Mutations in a minibinder against RNA helicase CrhR

The target is the helicase ATP-binding domain of CrhR from Synechocystis sp.

Target sequence: IPLLLSGRDMLAQSQTGTGKTAAFALPLMDRIDPEGDLQALILTPTRELAQQVAEAMKDFSHERRLFILNVYGGQSIERQIRSLERGVQIVVGTPGRVIDLIDRKKLKLETIQWVVLDEADEMLSMGFIDDVKTILRKTPPTRQTACFSATMPREIKELVNQFLNDPALV

Starting binder sequence: MSEIDRRAAELLAEVKAEIEAGNDEDLMEELLAQAGDEEFFRVVERLFDQLLRAIDDDDEDELLFDAFFFVRDLFYEAKRRRRRRR

This is the structural model for those sequences.
């Protein structure tokens, strides 16, 4: 948690389901401007994890008045587009739907200041790693990036080498 | 149910009705004229906090989503006007 407040990129090797949402959500909740544009993107491998992360962040953020939008497949893309047009501060979603919204020019990432990759090895195992790279290329190079992964196969190490800047290792 | 919760529910019902009628811009003007009323602002604040917790990405209640954005706009504009009063 203190490392995310330092402004450094972070690579954390952590067990799934160990409360890691609080580890990234609490620092972000302190930094995000509730009247600002889209500022944070959290990528997860599954709809279920995206829902869990967003729900936990809503519980942590009740005094901050942040609008957190889930974007994942299996629901109306029109609802997500309407929410994005009205303004959100945080997007939590799966790589495929995020790419779809980017391709439709409905999700623009130039204002993103923080990216979290949650369960990066699982996103790799589900075939999303190239989508994750595409998404990261659309975010500003000045972003702070945190990567959470239980395992560190070569492809995750390559992602970290390419997209994180001098990351703190946890 | 508290008096503020009752008034929040009444405000939500009015917002939903006026959105459906296409009168939401006129309603926004009317409600912002009340921004200086402390009790009214607390009702708006309560409703915004309730809606922020209640909205769900999978919820098919499109009117509730529209109401949420209306109330968010109302809250922040009312807050801005209150800060400028002397």
């Amino acid at each position: 948690i203190p490392l995310l407040l330092s402004g450094r990129d972070m690579l954390a090797q952590s067990q799934t389901g160990t409360g890691k949402t609080a580890a990234f959500a609490l620092p972000l909740m302190d930094r995000i401007d509730p009247e600002g544009d889209l500022q944070a993107l959290i990528l997860t491998p599954t709809r279920e994890l995206a829902q869990q992360v967003a729900e936990a962040m809503k519980d942590f953020s009740h005094e901050r008045r942040l609008f957190i939008l889930n974007v994942y497949g299996g629901q109306s893309i029109e609802r997500q587009i309407r929410s994005l047009e009205r303004g959100v501060q945080i997007v939590v979603g799966t790589p495929g739907r995020v790419i779809d919204l980017i391709d439709r020019k409905k999700l623009k990432l130039e204002t993103i200041q923080w990216v979290v990759l949650d369960e990066a090895d699982e996103m790799l195992s589900m075939g999303f790693i190239d989508d994750v790279k595409t998404i990261l290329r659309k975010t500003p190079p000045t972003r702070q990036t945190a990567c959470f992964s239980a395992t560190m196969p070569r492809e995750i190490k390559e992602l970290v080498n390419q997209f994180l800047n001098d990351p703190a290792l946890v | 149910m508290s008096e503020i919760d009752r008034r929040a529910a009444e405000l939500l019902a009015e917002v939903k009705a006026e959105i459906e009628a296409g009168n939401d811009e006129d309603l926004m003007e009317e409600l912002l004229a009340q921004a200086g009323d402390e009790e009214f602002f607390r009702v708006v604040e309560r409703l915004f906090d309730q809606l922020l917790r209640a909205i769900d990405d999978d919820d098919e209640d499109e009117l509730l989503f529209d109401a949420f954005f209306f109330v968010r706009d109302l809250f922040y504009e009312a807050k801005r006007r209150r800060r400028r009063r002397r």

All structures and binding outcomes here are computed predictions, and none comes from an experiment.

Design 1. Binder F65 rests against target R79, and binder R72 hydrogen-bonds to the backbone of target R86 and G87. What do F65->Y and R72->Y do together? Prediction: They are expected to reduce affinity sharply, leaving no reliable binding mode. Tyrosine may be unable to replace arginine's backbone bonds, though either mutation could be responsible.

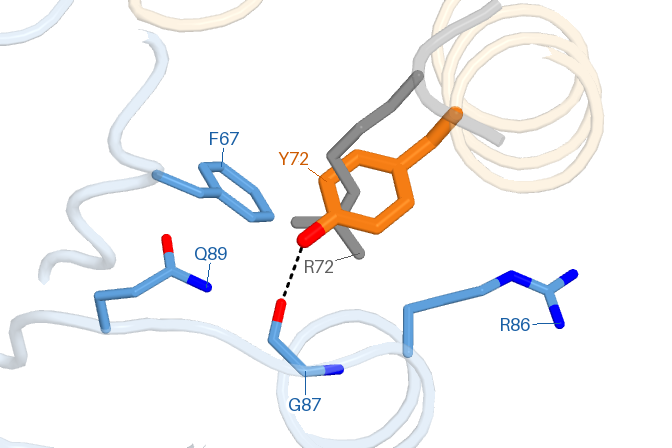
R72->Y near target F67, R86, G87 and Q89, with the old side chain gray, the new one orange and the target's residues blue. These views use one predicted model apiece and draw its polar contacts as dashes; the description keeps to bonds found in a majority of the models.

Design 2. Binder D58, in a loop, hydrogen-bonds to target Q51 and Y72. How does D58->L fare? Prediction: Expected affinity is essentially unchanged, and the parent sequence stays. L58 bonds to target R79 through the backbone. Elsewhere, binder L52 and D56 gain contacts while D57 and F69 lose some, so the changes may cancel.

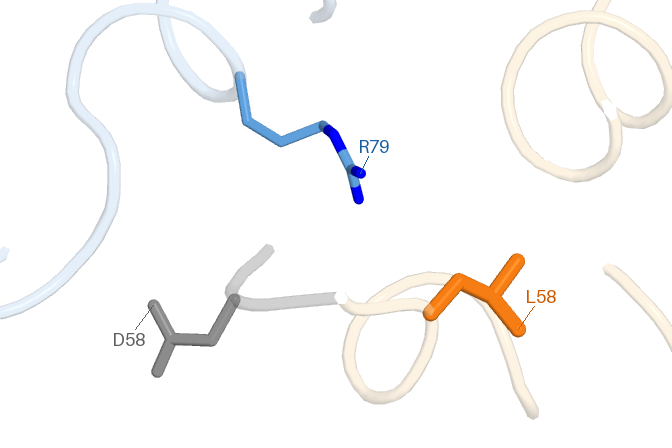
D58->L near target R79, with the old binder laid onto the new pose.

Design 3. Binder D56, in helix 3, only grazes target R79. What follows from D56->H? Prediction: The mutation is predicted to stabilize the complex and joins the parent sequence. H56 lies against target K58, H62 and F67 and hydrogen-bonds to H62, while binder L52 gains contact with H62 and F67. A ring that can both pack and hydrogen-bond probably suits this partly aromatic patch.

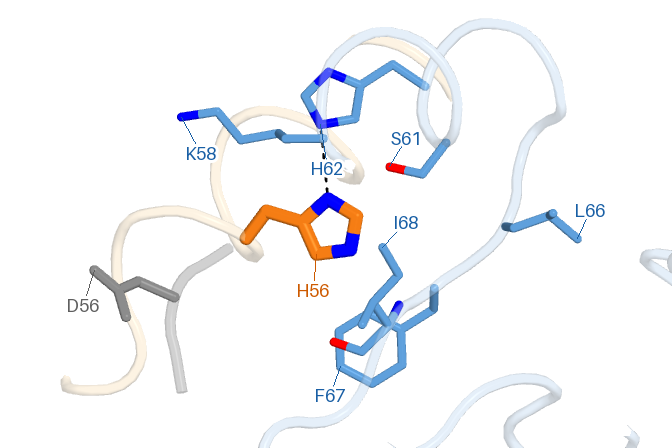
D56->H with target K58, S61, H62, L66, F67 and I68.

Design 4. Binder E62, in helix 4, forms a salt bridge with target R82. What is the effect of E62->Y? Prediction: The complex is predicted to be greatly destabilized, with no dependable pose. A bulky, neutral ring may be a poor substitute for an acid beside the target's arginines.

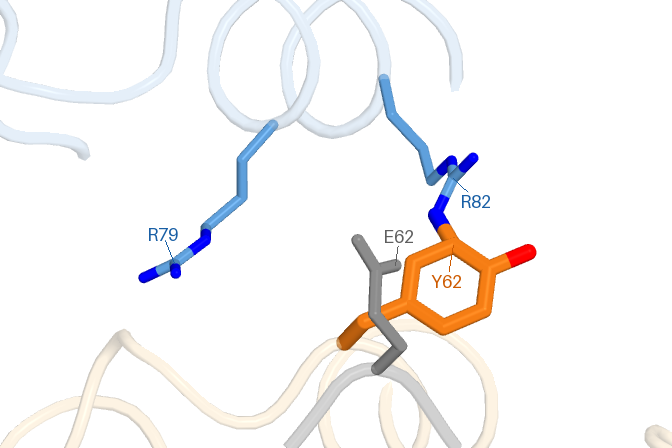
E62->Y beside target R79 and R82.

Design 5. Binder D66, in helix 4, also pairs with target R82. What happens with D66->E? Prediction: This is expected to enhance affinity and is carried forward. E66 forms salt bridges with both R82 and R86 of the target. The extra methylene likely lets the same charge reach a second arginine.

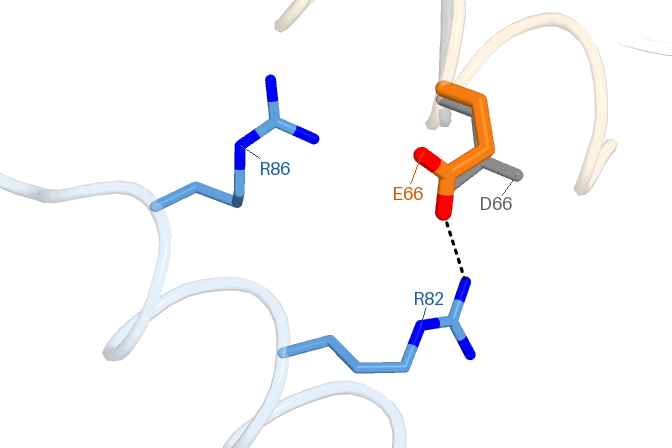
D66->E with target R82 and R86.

Design 6. Binder E45, in helix 3, lies against target R65 and forms a salt bridge with it, while binder loop residue D61 has only marginal contact with target R79. How do E45->N and D61->L compare with the parent sequence? Prediction: A large drop in affinity is expected, and the binder cannot be placed with confidence. Losing two acids near arginines may weaken attraction, but their separate effects are unknown.

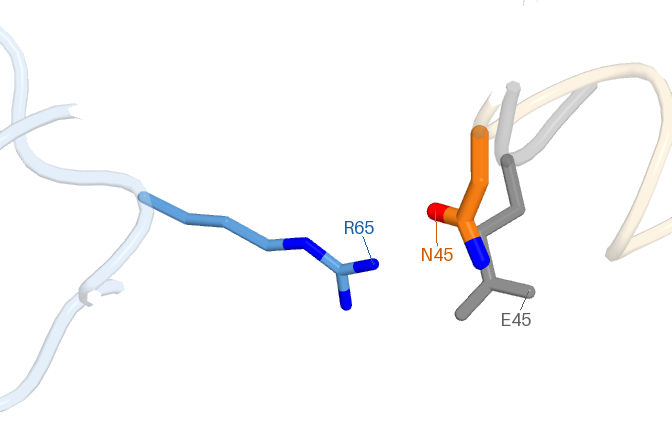
E45->N near target R65, with the variant laid onto the earlier design's pose.

Design 7. Binder E45 pairs with target R65, and binder F68, in helix 4, leans on target F67. What comes of E45->K with F68->L? Prediction: Together they are predicted to destabilize the complex severely, and no trustworthy arrangement emerges. Lysine could repel R65, and leucine removes an aromatic partner for F67. Either or both may matter.

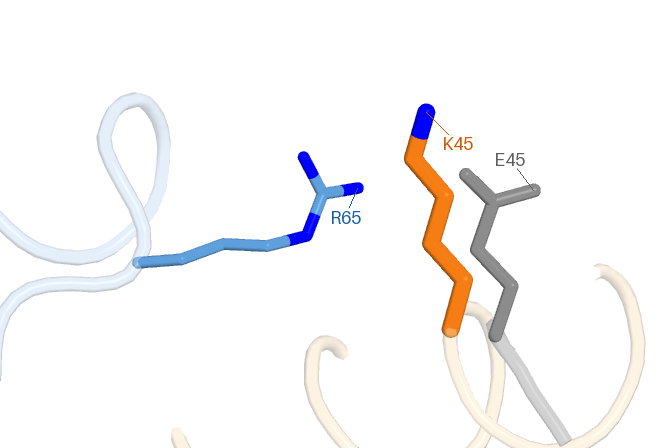
E45->K beside target R65.

Design 8. Binder D49, in helix 3, makes another salt bridge to target R65. What does D49->W do? Prediction: Affinity is expected to fall steeply, with the binder's position left uncertain. Tryptophan removes the charge and adds bulk, which probably disrupts the acidic surroundings of R65.

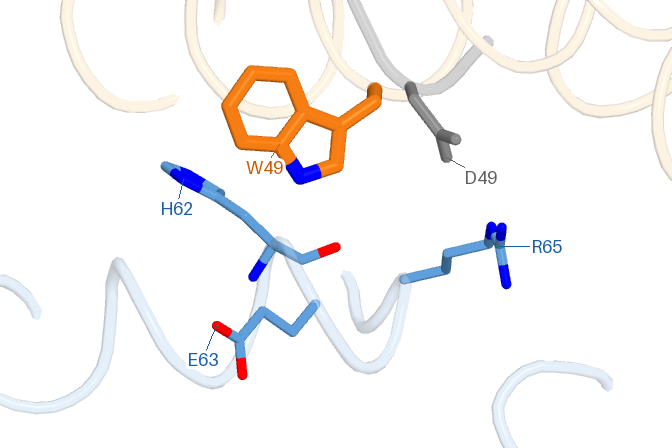
D49->W near target H62, E63 and R65.

Design 9. Binder H56 touches target K58, H62 and F67 and hydrogen-bonds to H62 and the I68 backbone. Binder E62 pairs with target R79 and R82. What results from H56->L with E62->Q? Prediction: Strong destabilization of the complex is predicted. L56 makes only a backbone hydrogen bond, to target R79, suggesting a shifted binder, and Q62 scarcely reaches R79. Both the histidine's bonds and the glutamate's charge are gone, so neither loss can be singled out.

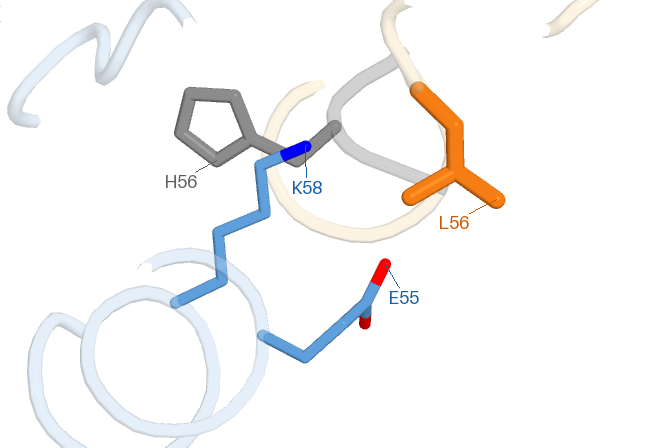
H56->L near target E55 and K58, with the old binder laid onto the new pose.

Design 10. Binder loop residue E60 brushes target R79, and binder F65, in helix 4, sits against target R79 and R82. What is the outcome of E60->D with F65->L? Prediction: The pair is expected to enhance affinity, and both enter the parent sequence. D60 remains peripheral, and L65 keeps contact with R79. Binder L52 gains target L66, while binder E62 loses its bridge to R82. The smaller leucine may let the helices settle better, but the contacts do not clearly explain the gain or assign it to one mutation.

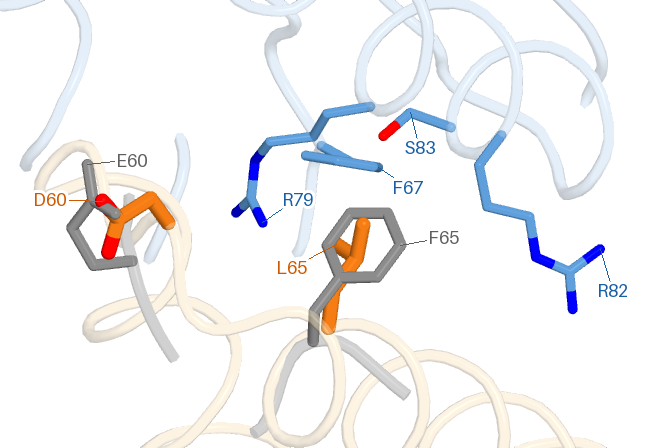
F65->L and E60->D with target F67, R79, R82 and S83.

Design 11. Binder F68 contacts target F67, and binder D73, in helix 4, forms a salt bridge with target R86. How does the design respond to F68->L and D73->G? Prediction: These mutations are expected to reduce affinity greatly. L68 still meets F67, but G73 has no lasting contact. Binder L52 and I55 lose packing, despite new polar contacts elsewhere. Glycine removes a charge and may loosen the helix, although leucine could also account for the decline.

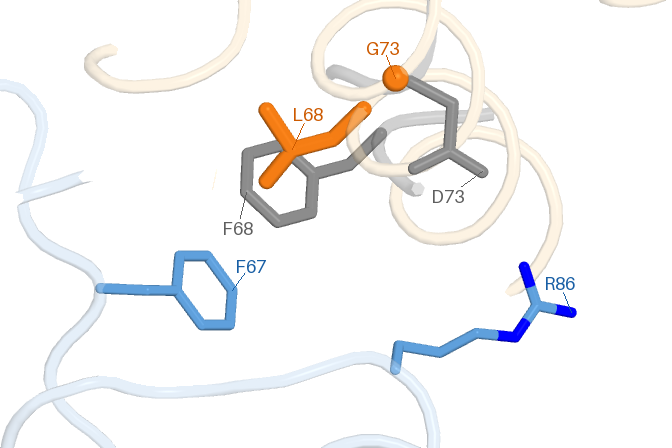
F68->L and D73->G with target F67 and R86.

Design 12. Binder D49 still pairs with target R65. What does D49->W do in the current parent sequence? Prediction: Again the complex is predicted to be much less stable. W49 lies against target H62 and R65, but the salt bridge is gone, as is the packing of binder E45 on R65 and binder H56 on H62. The large ring seems to displace useful neighbours.

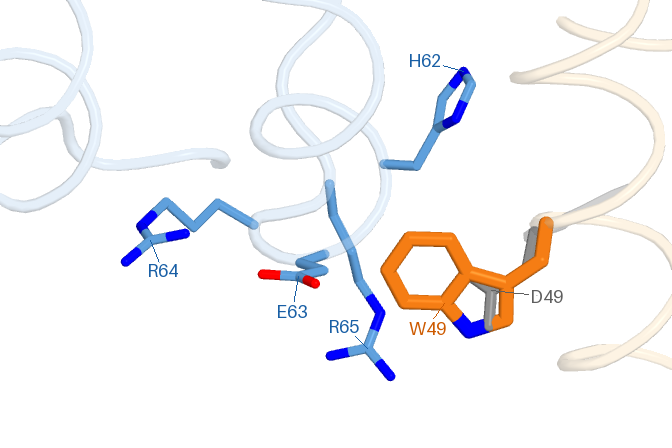
D49->W with target H62, E63, R64 and R65.

Design 13. Binder F68 rests on target F67. What happens with F68->L alone? Prediction: A major loss of affinity is expected. L68 has no consistent target contact, and binder L52 loses target L66. Phenylalanine's reach and flat ring probably support this hydrophobic patch. This mutation could therefore explain designs 7 and 11, leaving the effects of E45->K and D73->G unresolved.

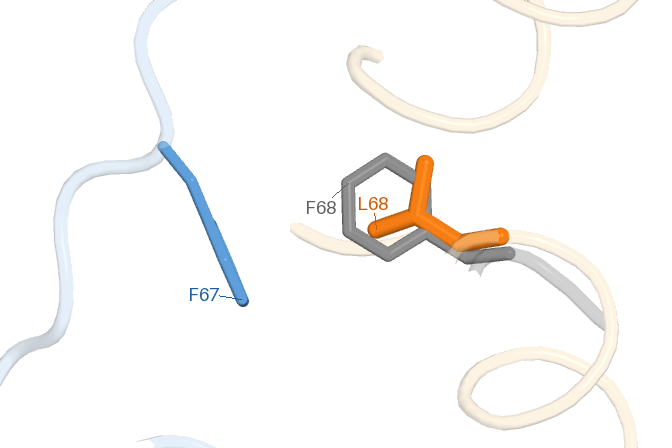
F68->L beside target F67.

Design 14. Binder D58 now only skims target Q75, while binder R72 bonds to the backbone of target R86 and G87. What do D58->E and R72->V bring? Prediction: They are predicted to destabilize the complex heavily, with no convincing pose. Valine's side chain cannot hydrogen-bond and is poorly suited to helices. Since position 58 tolerated leucine earlier, R72->V is the likelier cause, though it is not tested alone.

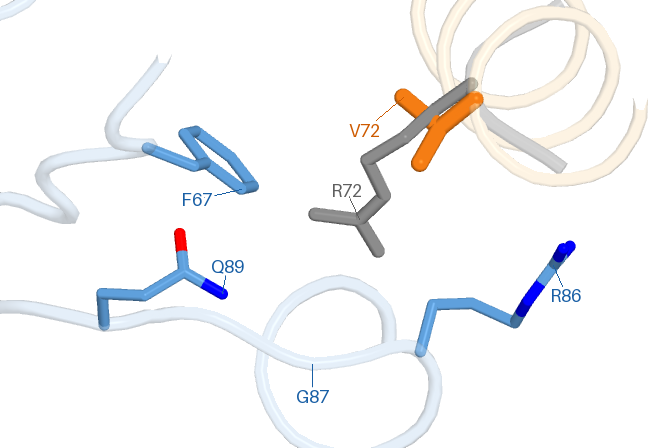
R72->V near target F67, R86, G87 and Q89, with the variant laid onto the earlier design's pose.

Design 15. Binder L65 lies against target R79. What changes with L65->V? Prediction: The mutation is expected to reduce affinity, so the parent sequence stays. V65 makes no sustained target contact, although binder D60 gains a salt bridge to R79. Valine is probably too short to reach the arginine as leucine and phenylalanine do.

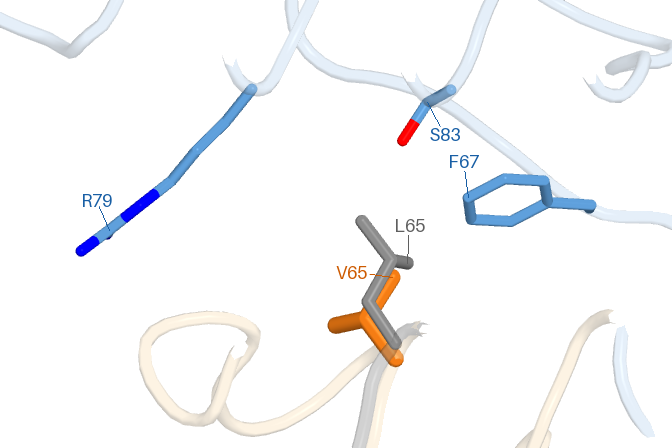
L65->V near target F67, R79 and S83.

The best overall is design 10, which carries D56->H, E60->D, F65->L and D66->E and is predicted to form a far more stable complex than the starting binder.

Final binder sequence: MSEIDRRAAELLAEVKAEIEAGNDEDLMEELLAQAGDEEFFRVVERLFDQLLRAIHDDDDDELLLEAFFFVRDLFYEAKRRRRRRR

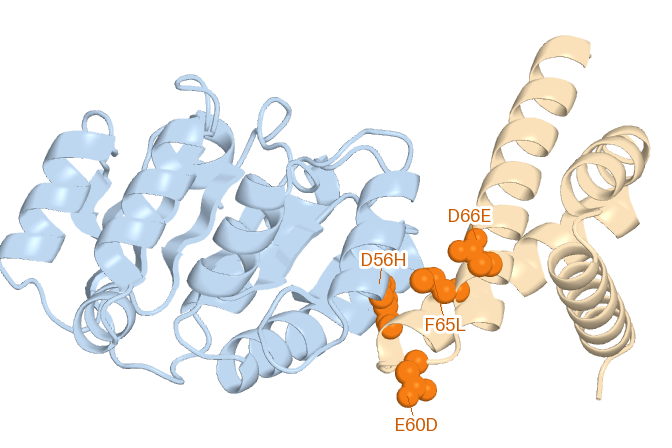
The final complex, with the target pale blue, the binder pale orange and side chains that differ from the start shown as orange spheres.

The predictions favor a binder that packs around target F67 and offers acids to the surrounding arginines. On helix 3, they favor histidine at binder position 56 to engage target H62 and the I68 backbone, and aspartate at 49 facing target R65. On helix 4, they favor phenylalanine at 68 against target F67, glutamate at 66 to span target R82 and R86, and leucine over valine at 65 against target R79.

Binder F48, L52, I55 and F69 add hydrophobic packing in the model but are never mutated. Keeping binder E45, R72 and D73 looks prudent, though each is changed only alongside another residue. Loop position 58 appears more forgiving. The predictions argue against bulky aromatics in place of the binder's acids at 49 and 62, and against shortening binder F68 or L65.